Student: Our target is a double zinc ribbon from Planctomycetota, possibly one domain of a larger protein, and the binder is a nanobody.

Target: MLTIGTCRLCGAGPLGLRRCGVCRRVVVLCDECDAAWPTADTGVRPTYSIEGDMPCPGCRASLVSDGSGWATRDEALEASWDIPMDGLREVPANDPAPPLRGN

Starting design: QVQLQESGGGLVQPGGSLRLSCAASGSSGPPPMMGWYRQDPGKGRELVALIFILGAAVYAGSVKGRFTISRDNAKNTVYLEMSSLKPEDTAVYYCNALERISPTKKEAFWGQGTQVTVSS

Backbone model:
């Protein structure tokens, strides 16, 4: 996944660029705590997980349904993503898990 | 599997205070997000408050300024301090936690609920 850094709400999750399957917007999603933001400004109030589902901050559709996924560089460019593309780095979506104690 | 145990509900007069607690057991570490929902009979569950592992909190507008959520990560426990209670706060309060169940999937886990009744 393309990431903009580490989530400050949980201190562990990569902040990935997530493509909504419905509105096709690229948003920020933490892969650990499910907090989501419509832009790279993670200082504002997030959208959050409801019953294990992830509502898109733009349209409220599921960020984990079919058609959603981690955005490619081309998809981020097409969505007119507002942060410098040189600030993005690619990480595995799910690193091999440490023992079930988190970090 | 994660199990959630609520406590601290009860009957209280308008303007009174209660403290709810919810302990998580069976998890491998502090849940990334914990919180409280409430439910009136015949309605869906409504968010009350959420707290992330580093202490950031989100509140429903109806409780902001009256309720405070906190957590103790060493005990895997979330608290809801309720003050200035109103009759409309009467509901069953459910503890909630987010837990990763596979490399690609997280699920919400729920307690059985604790009744809060605000009545004179």
């Amino acid at each position: 996944m393309l990431t903009i850094g580490t989530c400050r709400l949980c201190g562990a999750g990569p902040l990935g660029l997530r493509r909504c399957g419905v509105c096709r917007r690229v948003v920020v999603l933490c892969d650990e705590c499910d907090a989501a933001w419509p832009t790279a400004d993670t200082g504002v109030r997030p959208t959050y997980s409801i019953e294990g589902d992830m509502p898109c901050p733009g349209c409220r559709a599921s960020l984990v349904s079919d058609g959603s996924g981690w955005a490619t560089r081309d998809e981020a460019l097409e969505a007119s993503w507002d942060i410098p593309m040189d600030g993005l780095r690619e990480v595995p979506a799910n690193d091999p898990a440490p023992p079930l104690r988190g970090n | 599997q994660v199990q959630l145990q609520e406590s601290g509900g009860g009957l209280v007069q308008p303007g009174g205070s209660l403290r709810l607690s919810c302990a998580a057991s069976g998890s491998s570490g502090p849940p990334p997000m914990m919180g409280w929902y409430r439910q009136d009979p015949g309605k869906g569950r409504e968010l009350v408050a959420l707290i992330f592992i580093l202490g950031a909190a989100v509140y429903a507008g109806s409780v902001k300024g009256r309720f405070t959520i906190s957590r103790d990560n060493a005990k895997n426990t979330v608290y809801l301090e309720m003050s200035s209670l109103k009759p409309e706060d009467t509901a069953v309060y459910y503890c909630n936690a987010l837990e990763r169940i596979s490399p690609t999937k997280k699920e919400a886990f729920w307690g059985q609920g604790t009744q809060v009744t605000v009545s004179s």

How does the design sit?

Tutor: All structures and outcomes here are predicted by a model, and none is measured. Numbering runs sequentially along each chain, not by an antibody scheme. In CDR2, F52, I53 and L54 cover the target's L9 to G11, with a backbone hydrogen bond from L54 to target L9. Binder L47, L50 and V58 gather around target Y48. In CDR3, R100 and K106 form salt bridges to the acidic patch of target D31, E32 and D34, while L98 rests against target C33 and D34.

Student: The first trial combines V58->E in CDR2 with L98->Y in CDR3. What happens?

Tutor: The modelled interface deteriorates. V58 lies against target Y48 and L98 against target C33 and D34, but the variant cannot be placed reliably, so its contacts are unknown. The starting design remains the incumbent, our best so far.

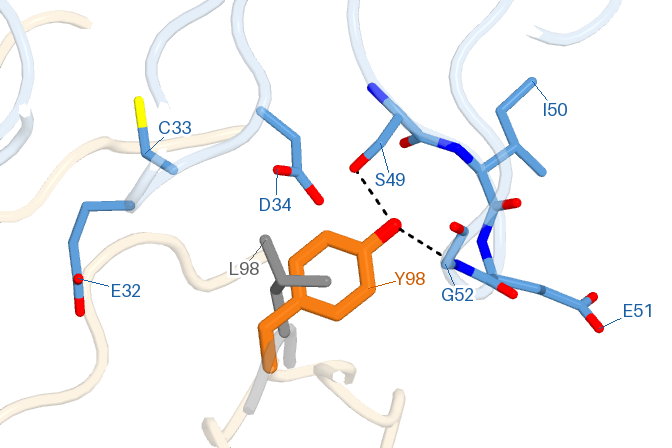
L98->Y near target C33, D34 and E51, with the old side chain gray, the new one orange and target residues blue. These views use one predicted model apiece and draw its polar contacts as dashes; the discussion ignores those that don't recur across predictions.

Student: What about L98->Y with K105->Y, both in CDR3?

Tutor: That is a large predicted loss. K105 has no steady partner to lose, and tyrosine adds bulk at 98, but without a dependable pose neither substitution can be singled out.

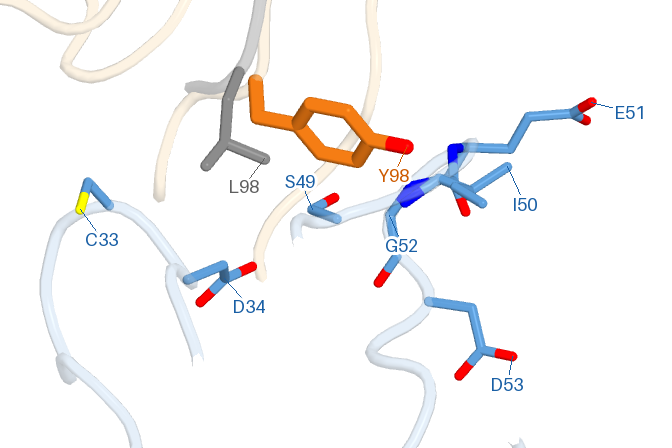
L98->Y laid onto the earlier design's pose, near target C33, D34 and E51.

Student: And L54->E in CDR2 with A108->T in CDR3?

Tutor: The pair is predicted to be very harmful. Glutamate puts a charge where leucine covers target L9 to G11, and threonine enlarges a side chain touching target E51. Either might fit poorly; the model settles on no arrangement.

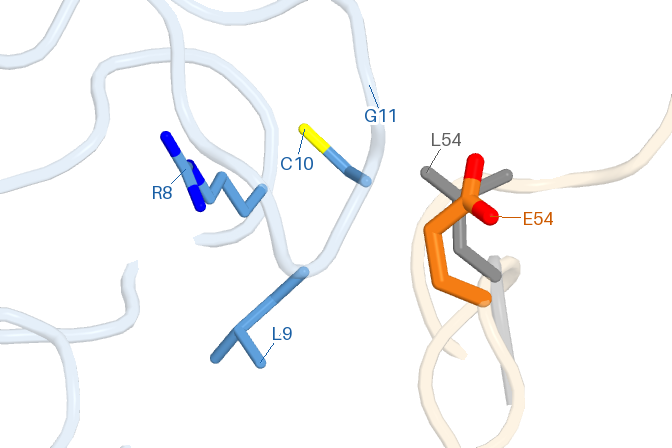
L54->E beside target R8, L9, C10 and G11.

Student: How does S28->T in CDR1 fare with L98->F?

Tutor: By the model, this variant is far less likely to bind. S28 makes no lasting contact, which casts suspicion on the ring at 98, beside target C33 and D34, though the uncertain pose cannot confirm that.

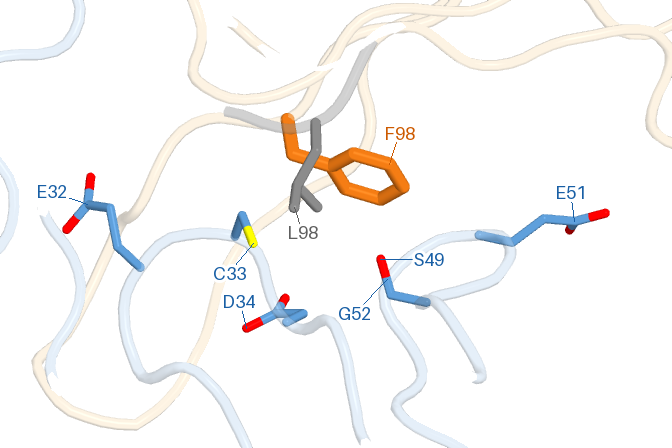
L98->F near target E32, C33 and D34.

Student: Suppose M33->A in CDR1 comes with L54->P and L98->F.

Tutor: The modelled interface deteriorates sharply, leaving no trustworthy pose. Binder M33 only grazes the target. Proline lacks a backbone NH and restricts the loop, so it might disturb the pairing of position 54 with target L9, but the other substitutions could also matter.

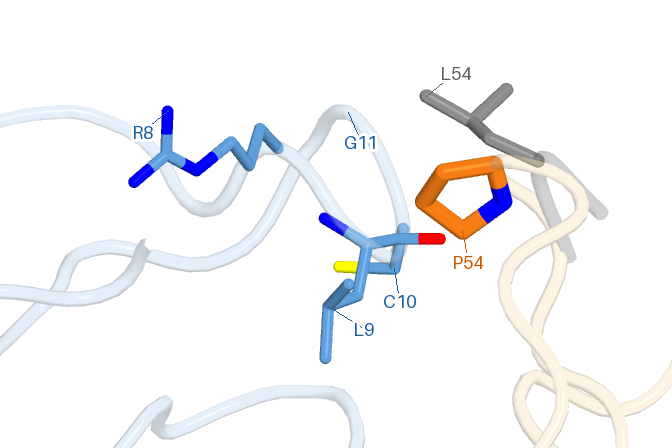
L54->P laid onto the earlier design's pose, beside target R8 to G11.

Student: What about L54->F with P103->S in CDR3?

Tutor: Another large predicted loss. Phenylalanine keeps position 54 hydrophobic but changes its shape, and serine loosens the loop where proline meets target N94. The placement is too uncertain to tell which matters.

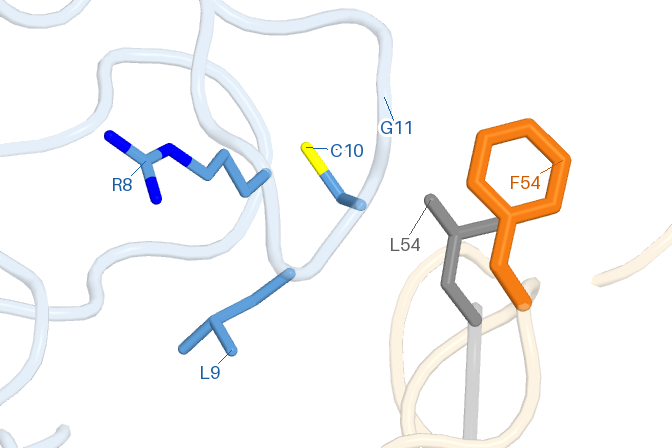
L54->F beside target R8, L9, C10 and G11.

Student: Now I53->A in CDR2, together with V58->E and L98->Y?

Tutor: The modelled interface improves, and this becomes the incumbent. A53 still touches target C10. E58 keeps the contact with target Y48 and adds a salt bridge to target R45. Y98 retains leucine's neighbours, reaches target L100 and hydrogen-bonds to target D34. Elsewhere, binder P32 meets target C10 and Y37 meets target I50, while F52 loses target A35 and K106 its salt bridge to target D31.

Only I53->A separates this from the first trial, so it makes the difference in this background. Perhaps the smaller side chain lets CDR2 settle, though its contacts don't show why.

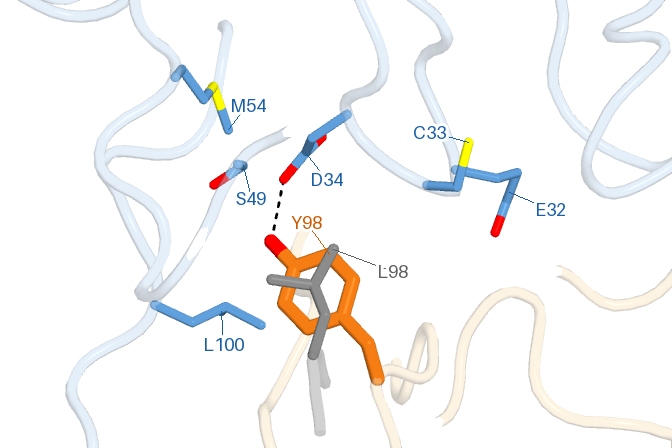
L98->Y among target C33, D34, M54 and L100.

Student: On that design, what do F52->V and A56->F do in CDR2?

Tutor: They make binding much less likely, by the model. Valine removes the ring lying against target L9 and C33, and phenylalanine adds bulk where alanine just brushes L9. A gap or crowding is plausible, but there is no reliable structure to check.

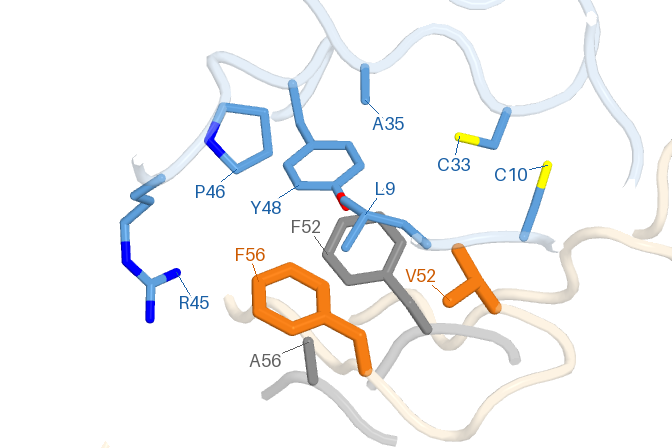
F52->V and A56->F near target L9, C33, A35 and Y48.

Student: And T104->N with A108->Y in CDR3?

Tutor: A predicted gain, and both are carried forward. A108 hardly reaches the target in the incumbent, whereas Y108 lies against target E51 and G52 and hydrogen-bonds to their backbone and to target S49. Position 104 loosens its contact with target N94. Tyrosine is therefore the likelier source of the gain, although it isn't tested alone.

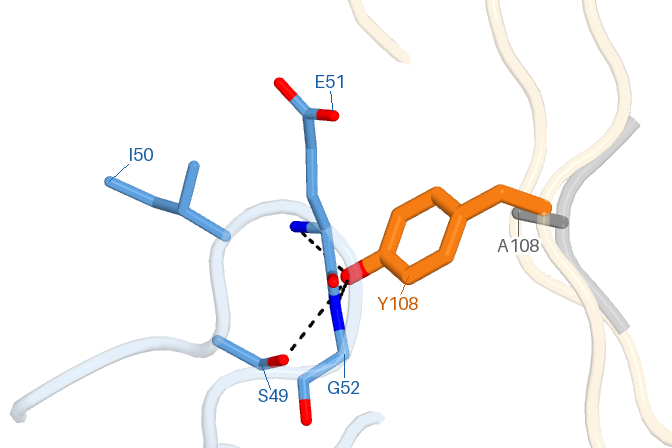
A108->Y beside target S49, I50, E51 and G52.

Student: What follows from G55->I in CDR2 with Y108->H?

Tutor: The pair is predicted to be harmful. Position 55 skims target L9 either way. H108 contacts target I50 and E51 but makes none of tyrosine's hydrogen bonds, perhaps because it is shorter.

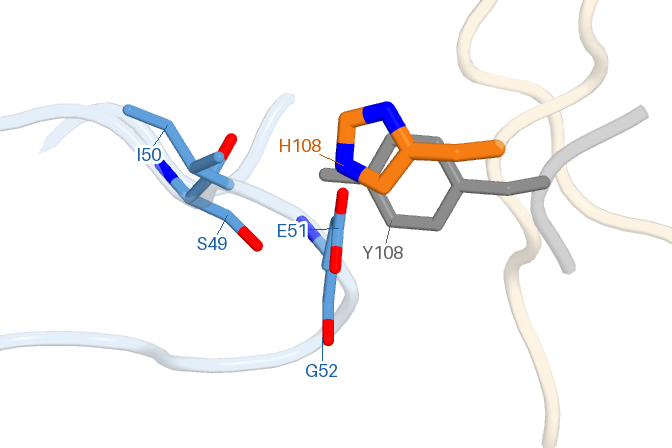
Y108->H beside target S49, I50, E51 and G52.

Student: Take L50->K and F52->M in CDR2, plus N104->Q.

Tutor: The modelled interface deteriorates badly, with no clear placement. N104 is marginal, but L50 lies against target Y48 and F52 against target L9 and C33. A charge and a flexible chain may be poor replacements for that hydrophobic packing.

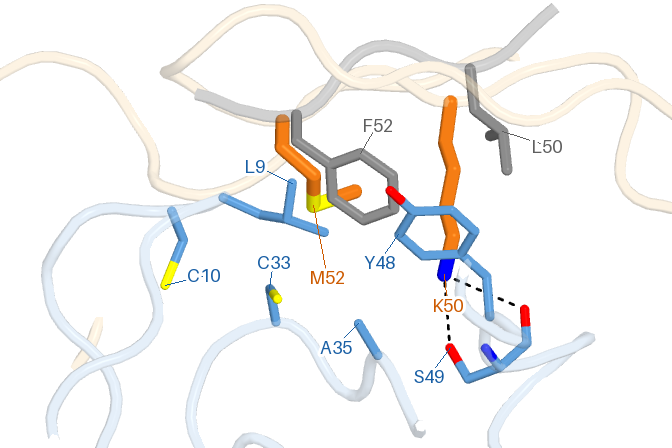
F52->M and L50->K near target L9, C33 and Y48.

Student: What about R100->G and Y108->M in CDR3?

Tutor: The predicted loss is large. Glycine gives up arginine's salt bridges to target D31 and E32 and its hydrogen bond to the D31 backbone. Methionine still touches target E51 but loses tyrosine's hydrogen bonds. Both probably contribute.

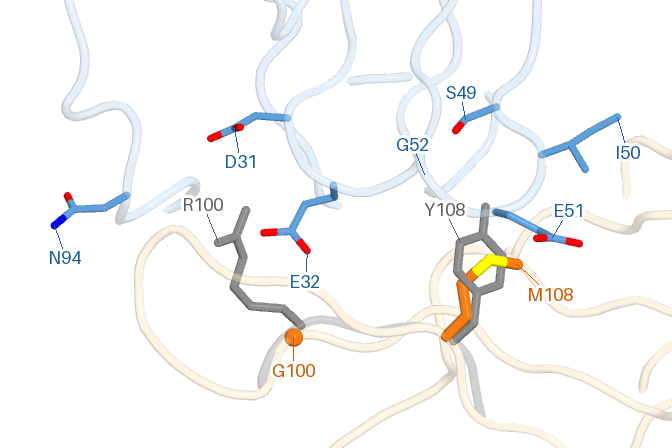
Y108->M and R100->G near target D31, E32, E51 and G52.

Student: And Y98->W with R100->L?

Tutor: Binding becomes far less likely, by the model. W98 only grazes target E32 and C33, losing the hydrogen bond to D34. Binder L100 touches target N94 and cannot pair with the acidic patch. A new hydrogen bond from binder Y37 to the target's E51 backbone apparently doesn't compensate.

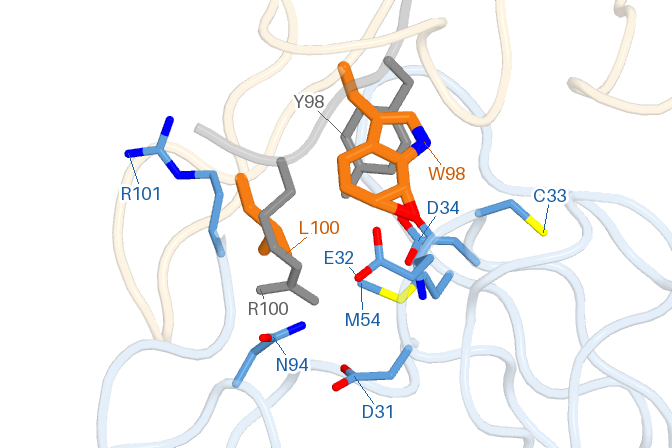
Y98->W and R100->L near target D31, E32, D34 and N94.

Student: How about L54->I with Y108->N?

Tutor: The modelled interface deteriorates greatly. I54 preserves leucine's contacts, including the backbone bond to target L9, and adds target R8. N108, however, scarcely reaches target E51 and G52, which suggests the trouble lies at 108.

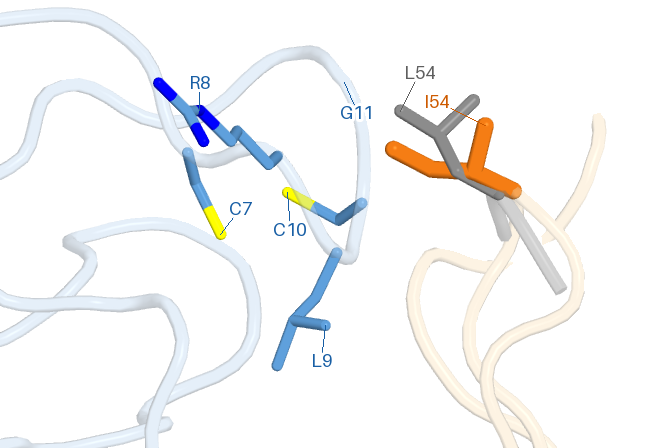
L54->I beside target R8, L9, C10 and G11.

Student: Next, N104->T and K105->Y in CDR3?

Tutor: These are predicted to be helpful, giving a new incumbent. Threonine, the original residue at 104, now makes a backbone hydrogen bond with target A97, where asparagine merely brushes N94 and P96. Y105 lays its ring against target A97 and L100, a nonpolar surface that lysine leaves unused. Binder L54 also gains target R8. K105->Y appeared in an earlier loss, so its value may depend on its neighbours.

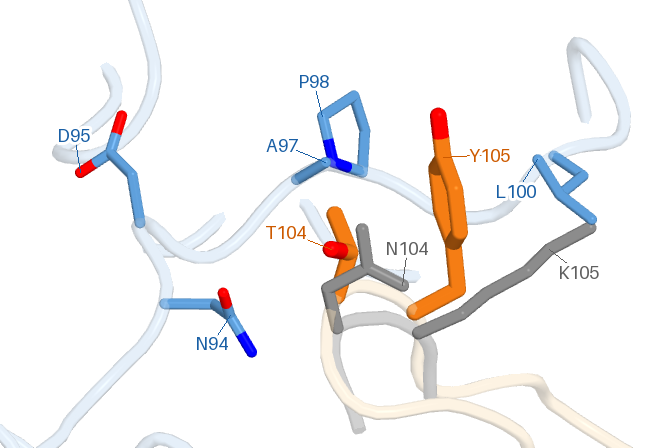
N104->T and K105->Y near target N94, A97, P98 and L100.

Student: What do E58->D and P103->F do?

Tutor: They bring a large predicted loss that the contacts explain poorly. D58 keeps the salt bridge to target R45 and adds a hydrogen bond to Y48. F103 touches target A93 and N94 but loses proline's backbone hydrogen bond to N94. Y108 swaps its bond to target G52 for one to S49. Losing proline's rigidity may matter.

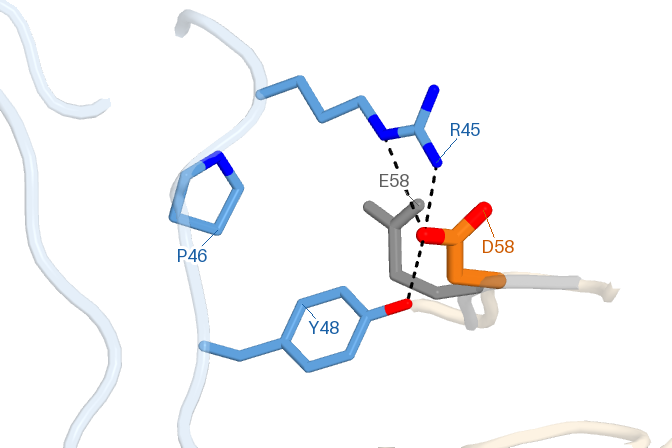
E58->D beside target R45, P46 and Y48.

Student: And Y98->L with E107->R in CDR3?

Tutor: They are predicted to be very harmful. Leucine touches target C33 but cannot hydrogen-bond to D34, while position 107 stays peripheral. Y108 loses its bonds to the target's E51 and G52 backbone. New hydrogen bonds, from binder R100 to target N94 and from Y108 to target S49, seem not to make up for this.

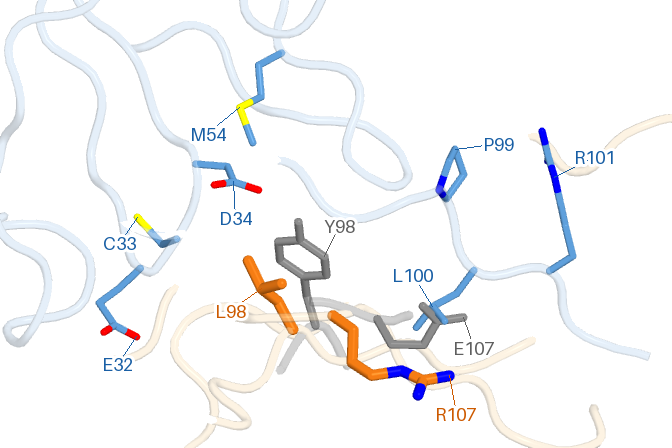
Y98->L and E107->R near target C33, D34, L100 and R101.

Student: What about P32->V in CDR1, with Y98->F and E107->D?

Tutor: The modelled interface deteriorates markedly. V32 keeps proline's contacts with target C10, E32 and C33, and D107 stays at the margin. F98 still meets target D34 but lacks the hydroxyl to bond with it, and Y108 again loses its bond to target G52. The missing hydroxyl is a plausible cause, though it isn't isolated.

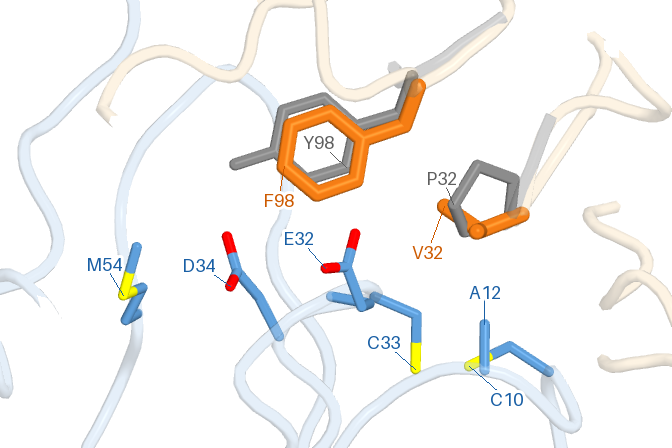
P32->V and Y98->F near target C10, E32, C33 and D34.

Student: Which design is best overall?

Tutor: The one carrying I53->A, V58->E, L98->Y, K105->Y and A108->Y, with threonine restored at 104. It is a large predicted gain over the start, and its interface is modelled with confidence.

Final design: QVQLQESGGGLVQPGGSLRLSCAASGSSGPPPMMGWYRQDPGKGRELVALIFALGAAEYAGSVKGRFTISRDNAKNTVYLEMSSLKPEDTAVYYCNAYERISPTYKEYFWGQGTQVTVSS

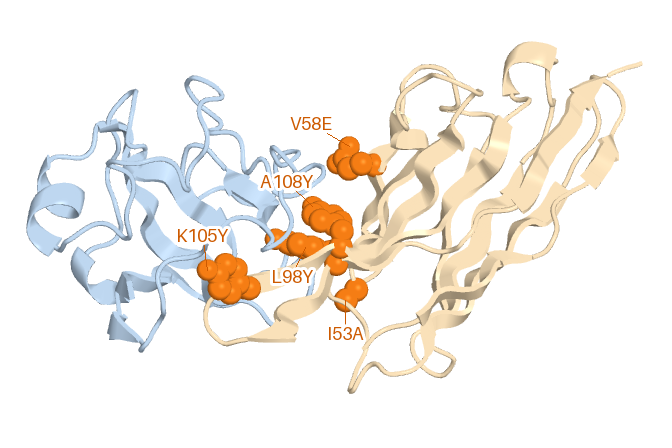
The whole final complex, with the target pale blue, the binder pale orange and side chains that differ from the start as orange spheres.

Student: So what does this target want from a binder?

Tutor: The predictions favor hydrophobic cover from binder F52 and L54 around target L9 and C10, with the backbone bond to L9 intact and a small residue at 53. Around target Y48 they favor leucines at 47 and 50, plus glutamate at 58 to pair with target R45. The acidic patch suits binder R100 and K106.

They also favor tyrosine at 98 to bond with target D34, at 108 to reach the target's E51 and G52 backbone, and at 105 to cover target A97 and L100, beside the backbone bonds made by P103 and T104.

They argue against removing the charge at 100, replacing the tyrosines at 98 and 108, or disturbing the hydrophobic residues at 50, 52 and 54. Since every trial combines substitutions, these preferences are inferences, and a substitution that loses in one combination can be part of a gain in another.